# Substitutions in an antibody Fv against a DUF2141 protein

This site on a DUF2141 domain-containing protein from Bacteroidales poses a mixed chemical problem. Built mostly from loops, it presents hydrophobic side chains, exposed backbone, and both acidic and basic residues.

Target: MKKLITILFLLATILFNLKAQNTVSIDIAGIENKAGKLYVALFDSKSTFLSNKATGKIVDTTGETTNVSFENITAGDYAVAIFFDENNNGKLDLGEYGIPTEKYGFSNNVDPAIIRRVPVFDECKFPVADNTKVTIKLVSANNKEKGKN

Starting Fv: VH: DVQLQESGPSLVKPSQTLSLTCSVTGDSVDYGAWSWIRKFPGNRLEYMGYVAMFGSPYYNPSLKSRISITRDTSKNQYYLDLNSVTTEDTATYYCANYDLYYWGQGTLVTVSA VL: DIVLTQSPATLSVTPGNSVSLSCRASQSISNKLHWYQQKSHESPRLLIKYASTRLSGIPSRFRGRGRGTRFRLSINSVETEDFGMYFCQQSESEPFTFGGGTKLEIK

Structure prediction before any mutation:
């Protein structure tokens, strides 16, 4: 009786600690085998969305897809933004009308070229309650400039 | 079609802040980039800067920390603030898109005591 | 900053004759040179982008050419509505800069 109760208490402690170590795994598609750097940012609030205060990673690409993981993520709502720096100049180059020429992506696959504005946090947010996986496909504005005059 | 229109004061006193509004129809100020340009007496044009959909605004170094360009997506407007003006800031001010295809009609701002 | 030098400062022409306006860059700007017309009391109007690409609605008598540091705008058979200021502008390097302009006036 006492040994079983002690074991259950220890298991509950272990499970509680595992939930505090959630992993957010991001599968990134649409790289099209291009070499470059992916700037991946994880945002935890509306007020920090697309600011320089996000948790971020920079990874190299060499294939059609890549995976990026963020560990020790507490439960809550999060959003992701990705910039693909194909020419390694450390910035998102601007083309006609000041629209980026390189690929980018947002969680929930919100596309700035379709909505014709920068997405907001509430559009990109996804819940993290345990280990969570999201898929983001990189897009460019070149094929989606239909609403531009 | 995209249309831009400047509004703001026509007279500003030295040392004050010049504040202008550009109202945009036909596209979102939150998509692409949006510029301010000025034309001095004597037909000299100066590119002042832009606000972009991602990242920090760009400012011409000649204006240093005096310039601020901001936007309000809900009003579909973007703004020019130029601090600590002198009579040398007397010019016609234009808003325009990034590629300078679409221009406002321009507004003359005179800096005078 | 990239300096654009336009010449001549003033160009007097009889309608029906042809003219050529010069813009020289202080360093290579590839083809990132754009031409504007500004008539009295009007906003600048983009005529030519990327040295040679004429915008929709611009008459074919306007023709741009050049690359690197030397650019020209030609106006074949000048019409009375063509009189005004002409500016070149570069977009190779920030800050973007304008030339000092060429005034095209009736002779």
């Amino acid at each position: 009786m006492k040994k079983l109760i002690t074991i259950l208490f220890l298991l509950a402690t272990i499970l509680f600690n595992l939930k505090a170590q959630n992993t957010v795994s991001i599968d990134i598609a649409g790289i099209e085998n291009k070499a470059g750097k992916l700037y991946v940012a994880l945002f935890d609030s509306k007020s920090t969305f697309l600011s320089n205060k996000a948790t971020g990673k920079i990874v190299d690409t060499t294939g059609e897809t890549t995976n990026v993981s963020f560990e020790n993520i507490t439960a809550g709502d999060y959003a992701v933004a990705i910039f693909f720096d194909e020419n390694n100049n450390g910035k998102l180059d601007l083309g006609e009308y000041g629209i980026p020429t390189e690929k980018y992506g947002f969680s929930n696959n919100v596309d700035p070229a379709i909505i014709r504005r920068v997405p907001v946090f509430d559009e990109c947010k996804f819940p993290v309650a345990d280990n969570t996986k999201v898929t983001i496909k990189l897009v460019s504005a070149n094929n989606k400039e239909k609403g531009k005059n | 079609d995209v249309q831009l229109q400047e509004s703001g004061p026509s007279l500003v006193k030295p040392s004050q802040t010049l504040s202008l509004t550009c109202s945009v129809t036909g596209d979102s100020v939150d998509y692409g980039a949006w510029s301010w340009i000025r034309k001095f007496p004597g037909n000299r044009l100066e590119y002042m800067g832009y606000v972009a959909m991602f990242g920090s605004p760009y400012y011409n170094p000649s204006l240093k920390s005096r310039i601020s360009i901001t936007r309000d997506t809900s009003k579909n407007q973007y703004y020019l603030d130029l601090n600590s003006v002198t009579t040398e800031d007397t010019a016609t001010y234009y808003c325009a898109n990034y590629d300078l295809y679409y221009w406002g009609q321009g507004t003359l701002v005179t800096v005078s005591a | 900053d990239i300096v654009l030098t336009q010449s001549p400062a003033t160009l007097s022409v009889t309608p029906g004759n042809s003219v050529s306006l010069s813009c020289r860059a202080s360093q290579s700007i590839s083809n990132k040179l754009h031409w504007y017309q500004q008539k009295s009391h009007e906003s600048p109007r983009l005529l030519i982008k990327y040295a040679s690409t004429r915008l929709s609605g611009i008459p074919s008598r306007f023709r741009g050419r050049g690359r690197g540091t030397r650019f020209r705008l030609s106006i074949n058979s000048v019409e009375t509505e063509d009189f005004g200021m002409y500016f070149c502008q570069q977009s190779e390097s920030e800050p973007f800069t304008f030339g000092g302009g060429t005034k095209l006036e009736i002779k």

H: and L: mark the binder's heavy and light chains, each numbered sequentially; unprefixed residues belong to the target. Each variant is compared with the template, the best design so far. However plausible, the structures and binding effects described here are computed, not measured.

## 1. H:Y50F + H:Y101I

H:Y50 rests against L94, while H:Y101 makes no lasting target contact. If both are replaced, binding is likely to be better, and the variant becomes the template. H:F50 keeps the L94 contact, which apparently needs no hydroxyl, and H:I101 grazes Y97. These small differences do not explain the gain.

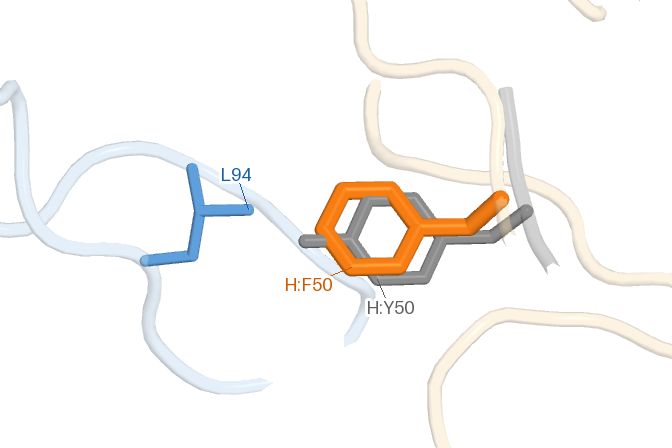
H:Y50F beside L94, with the old side chain gray, the new one orange and target residues blue. These views use one predicted model apiece and draw its polar contacts as dashes; some don't hold up in repeat predictions, and the text doesn't count them.

## 2. H:G32V + H:D99S

H:G32 grazes Y97, G98 and I99. H:D99 lies against the like-charged E96 and hydrogen-bonds to the Y97 backbone. The pair is predicted to weaken binding greatly, so the template stays. No reliable pose emerges; valine may crowd the loop that glycine fits beside.

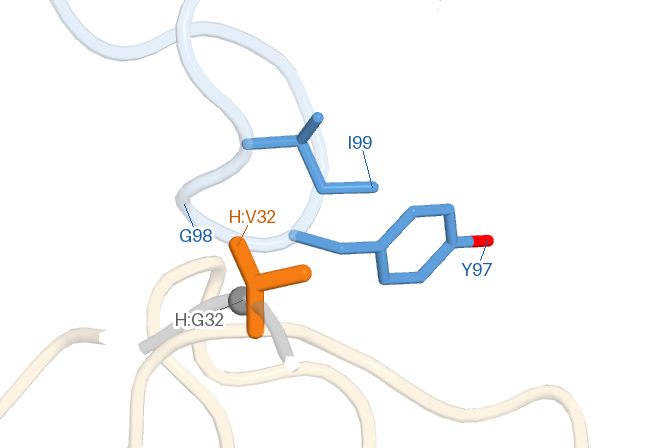
H:G32V overlaid on the template's pose, with Y97, G98 and I99.

## 3. H:D30S + H:F50M + H:F54L

H:D30 contacts R117 and hydrogen-bonds to the V118 backbone, and H:F50 touches L94. H:F54 occupies a hydrophobic pocket formed by F83, L92, P100, F106, P112 and V118. The expected effect on affinity is severely detrimental. The binder cannot be placed with confidence, perhaps partly because leucine underfills the pocket.

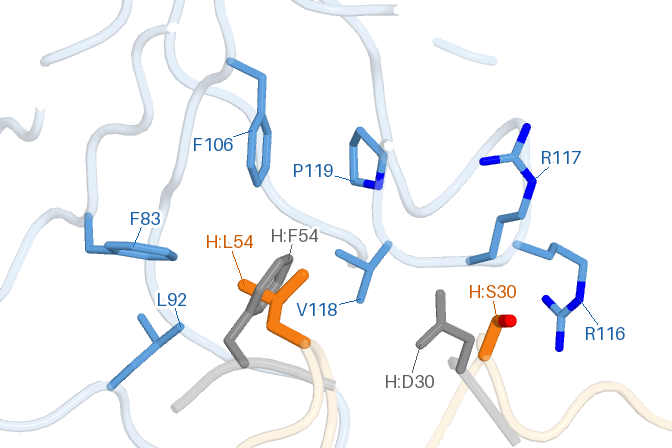
H:F54L + H:D30S overlaid on the template's pose, with F83, F106, R117 and V118.

## 4. H:Y98M + H:I101V

In CDR-H3, H:Y98 lies against L94, Y97 and G98, while H:I101 brushes Y97. Predicted affinity worsens sharply. The pose is uncertain, but flexible methionine may be a poor replacement for a flat ring against this loop.

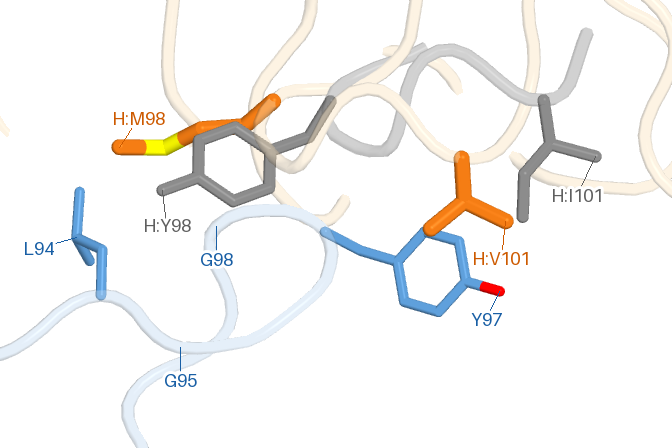
H:Y98M + H:I101V with L94, G95, Y97 and G98.

## 5. H:D27E + H:Y98W + H:I101V

H:D27 forms a salt bridge with R116, and H:Y98 and H:I101 face the Y97 loop. With these substitutions in place, modelled binding is far weaker than the template's. No dependable pose results; tryptophan, although aromatic, may be too large.

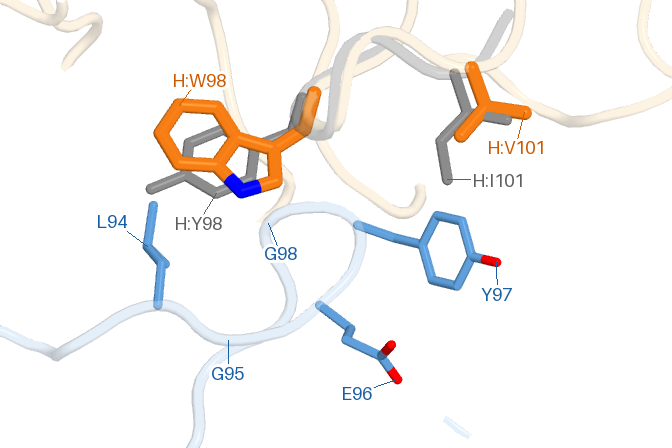
H:Y98W + H:I101V overlaid on the template's pose, with L94 through G98.

## 6. H:D30N + H:F54Y + H:Y98R

The original residues engage V118, the hydrophobic pocket and the Y97 loop, respectively. In simulations, this variant binds far less favorably than the template. Its placement is unresolved, though a buried hydroxyl and a charge beside L94 could both be costly.

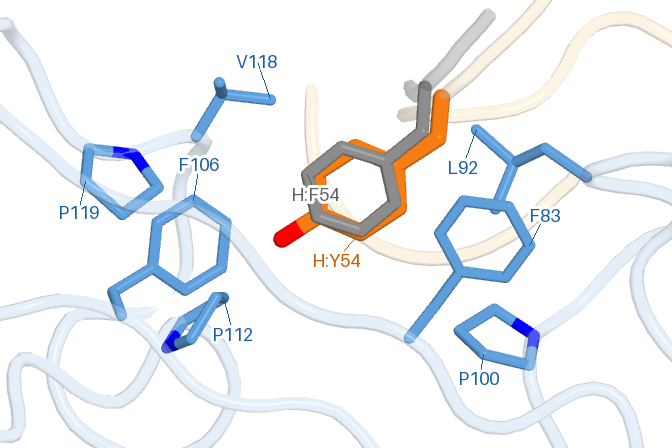
H:F54Y among F83, L92, P100, F106, P112 and V118.

## 7. H:D30I + H:N97I + H:Y102L

H:D30 bonds to the V118 backbone, while H:N97 and H:Y102 skim Y97. If all three are replaced, binding is likely to be much poorer. H:I97 packs against Y97, but H:L102 loses contact and H:I30 only grazes R116 and R117. The pose shifts, breaking the R116 salt bridge and moving H:F54 from P112 and V118 toward L50. Losing the hydrogen bond at H:30 may permit this slide.

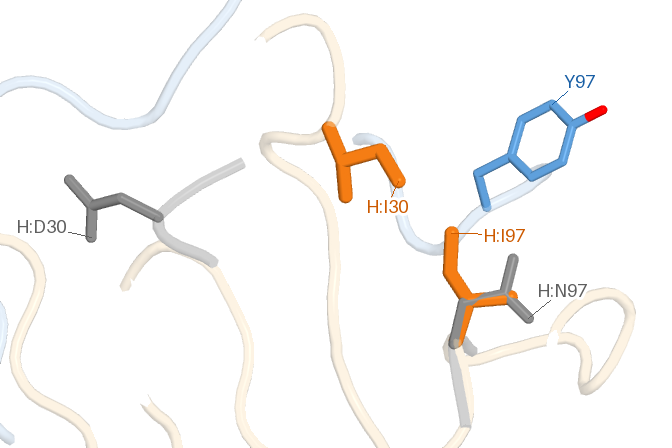
H:D30I + H:N97I with Y97, the template overlaid on the variant's pose.

## 8. H:D30T + H:A33P + H:N97T

H:A33 touches G98 and pairs its backbone with that of Y97; H:D30 holds V118, and H:N97 skims Y97. These substitutions greatly weaken predicted binding. No clear pose is found. Proline lacks an amide hydrogen and could disrupt the backbone pairing.

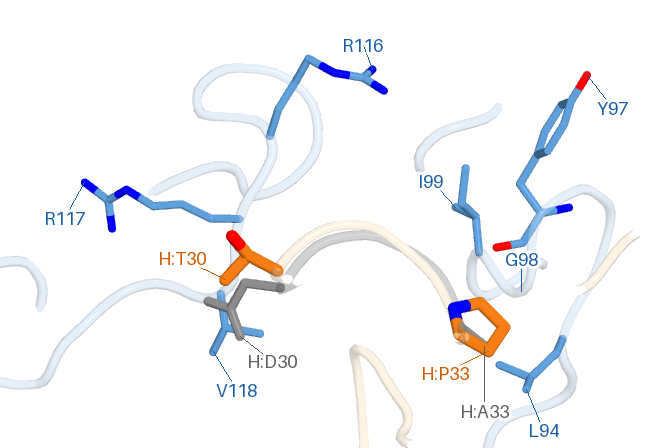
H:D30T + H:A33P overlaid on the template's pose, with Y97, G98, R117 and V118.

## 9. H:D30S + H:F54K

H:D30 meets R117 and V118, and H:F54 fills the pocket. The computed effect on affinity is strongly detrimental. There is no trustworthy pose, but burying lysine among nonpolar residues is a plausible cause.

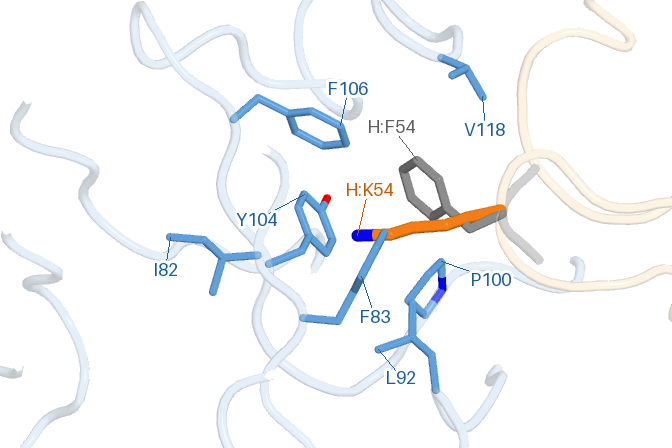
H:F54K overlaid on the template's pose, with F83, L92, F106 and V118.

## 10. H:D27E + H:S28N + H:D99L

H:D27 pairs with R116, which H:S28 only brushes. H:D99 sits against E96 and bonds to the Y97 backbone. Predicted affinity improves, and this variant becomes the template.

H:E27 keeps the salt bridge, and H:N28 hydrogen-bonds to the R116 backbone. H:L99 packs against E96, their backbones hydrogen-bonded. H:Y98 gains G95 and E96 and H:F54 gains L50, while H:M53 loses V118. Relieved charge repulsion and the new R116 bond may both contribute.

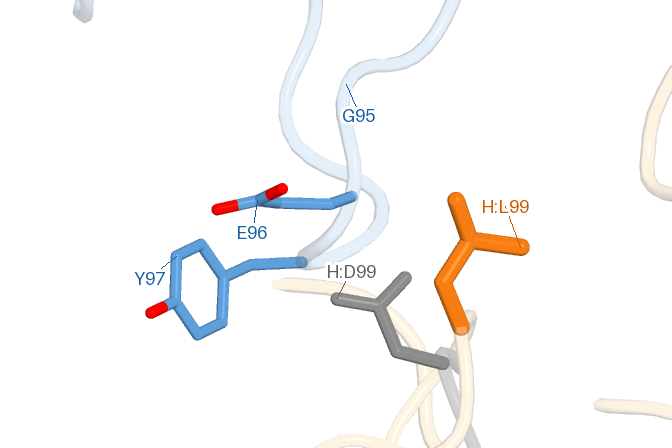
H:D99L with G95, E96 and Y97.

## 11. H:G32I + H:L99V

H:G32 skims Y97 through I99, and H:L99 holds E96. With both replaced, expected binding is weaker than the template's. H:I32 packs against I99, while H:V99 merely grazes the loop. In the shifted pose, H:Y31 trades I99 for E145, and H:A33 loses its bond to Y97. Bulk at H:32 may push the backbones apart.

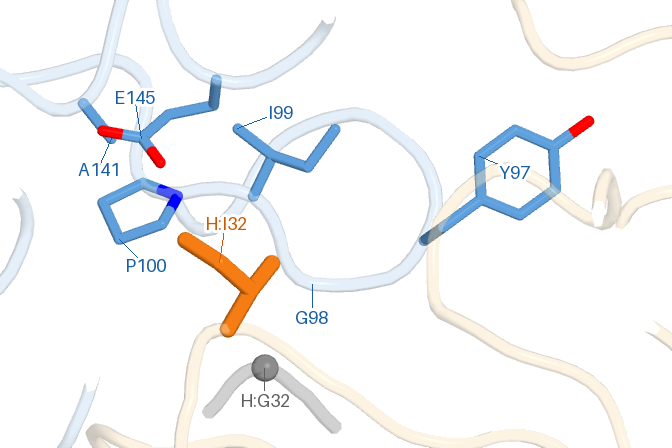
H:G32I with Y97, G98, I99 and E145.

## 12. H:Y31V + H:Y98I + H:Y102W

H:Y31 lies among I99, A113, R116 and R117; H:Y98 spans L94 through G98; H:Y102 contacts Y97. The simulated variant binds much less favorably than the template. Its pose is undetermined, but smaller branched side chains probably cannot cover the surfaces that H:Y31 and H:Y98 do.

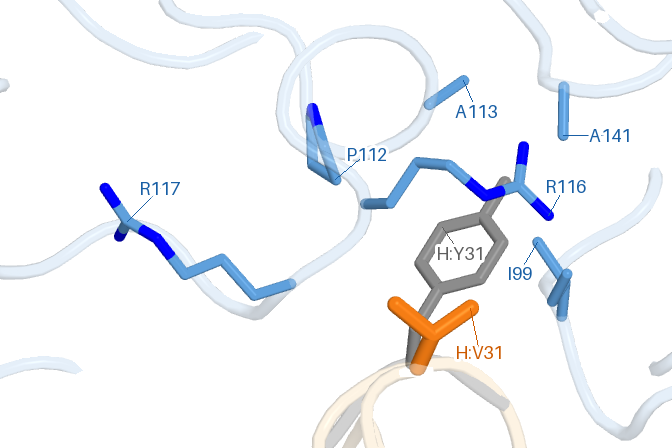
H:Y31V overlaid on the template's pose, with I99, A113, R116 and R117.

## 13. H:G32F + H:L99R + H:I101H

H:G32 borders the Y97 loop, H:L99 holds E96, and H:I101 now packs against E96 and Y97. If these substitutions are made, binding is likely to be far poorer. No credible pose emerges. Crowding by phenylalanine may outweigh any attraction between arginine and E96.

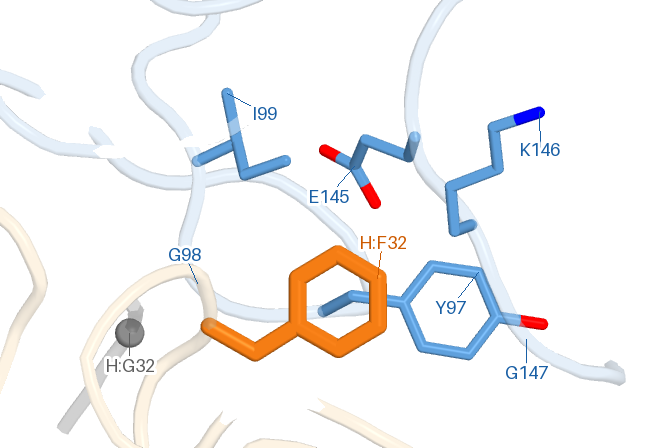
H:G32F with Y97, G98, I99 and E145.

## 14. H:E27G + H:A33E

H:E27 pairs with R116, and H:A33 sits against Y97 and G98. The change is predicted to weaken binding severely. The geometry is uncertain, but glycine cannot form the salt bridge, and glutamate probably fits poorly in alanine's place.

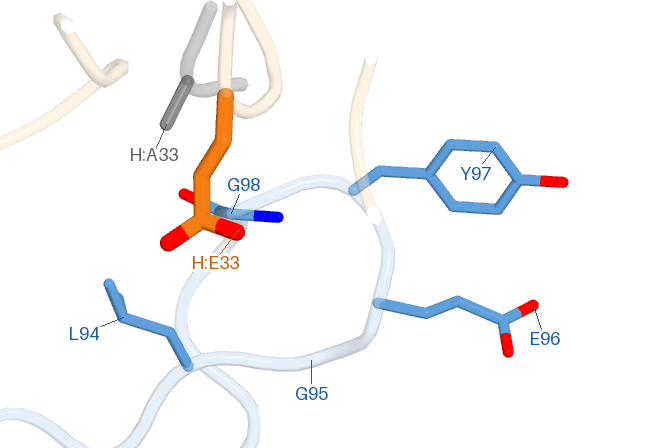
H:A33E overlaid on the template's pose, with L94 through G98.

## 15. H:D30N + H:L99N

H:D30 touches R117 and bonds to the V118 backbone through both side chain and main chain; H:L99 holds E96. The expected effect on affinity is detrimental. H:N30 keeps the main-chain bond but not the side-chain one, and H:N99 contacts Y97 instead of E96. H:N28 also loses its R116 bond. Looser contact with both loops may account for the decline.

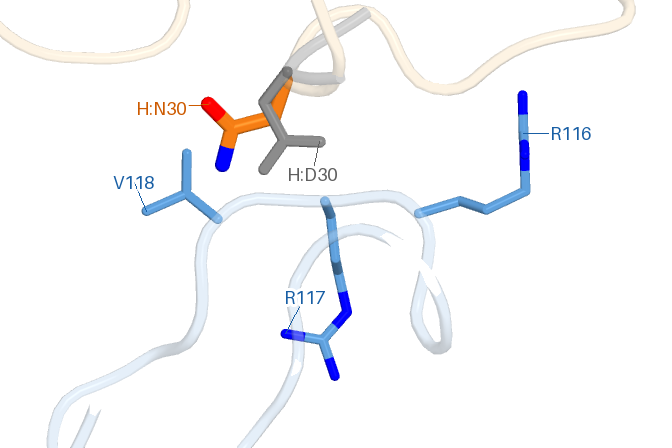
H:D30N with R116, R117 and V118.

## 16. H:F50Y + H:L100G

Neither H:F50 nor H:L100 contacts the target steadily in this template. Modelled affinity improves, and both substitutions are kept. The restored H:Y50 brushes L94, H:G100 makes no lasting contact, and H:F54 loses L50. The contacts leave the gain unexplained.

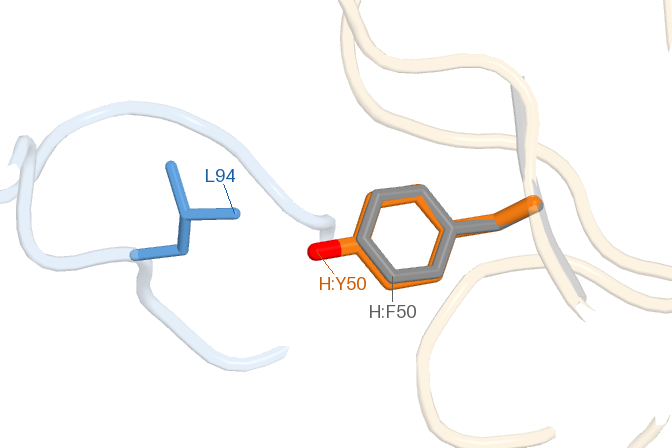
H:F50Y beside L94.

## The resulting design

Variant 16 is the best overall and is predicted to bind far better than the starting Fv. It carries H:D27E + H:S28N + H:D99L + H:L100G + H:Y101I.

Final Fv: VH: DVQLQESGPSLVKPSQTLSLTCSVTGENVDYGAWSWIRKFPGNRLEYMGYVAMFGSPYYNPSLKSRISITRDTSKNQYYLDLNSVTTEDTATYYCANYLGIYWGQGTLVTVSA VL: DIVLTQSPATLSVTPGNSVSLSCRASQSISNKLHWYQQKSHESPRLLIKYASTRLSGIPSRFRGRGRGTRFRLSINSVETEDFGMYFCQQSESEPFTFGGGTKLEIK

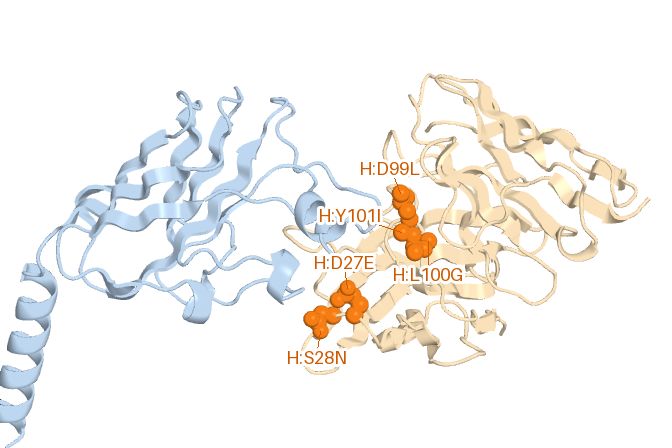
The final complex, with the target pale blue, the binder pale orange and side chains that differ from the start as orange spheres.

## What this target wants

Because no substitution is tested alone, preferences at individual positions are inferences. The predictions favor an aromatic core: phenylalanine at H:54 in the hydrophobic pocket, tyrosine at H:98 along L94 through G98, and tyrosine at H:31 between I99 and the arginines. Small residues at H:32 and H:33 appear to allow backbone pairing with Y97.

Around this core, they favor an acid at H:27 for R116, asparagine at H:28 for the R116 backbone, and aspartate at H:30 for the V118 backbone. E96 is best met by leucine at H:99 and isoleucine at H:101, with L:K49 supplying the opposite charge.

The predictions argue against bulk at H:32, proline or glutamate at H:33, smaller or more polar residues at H:54, an acid facing E96, and replacement of H:D30 or H:Y98, even by chemically similar residues.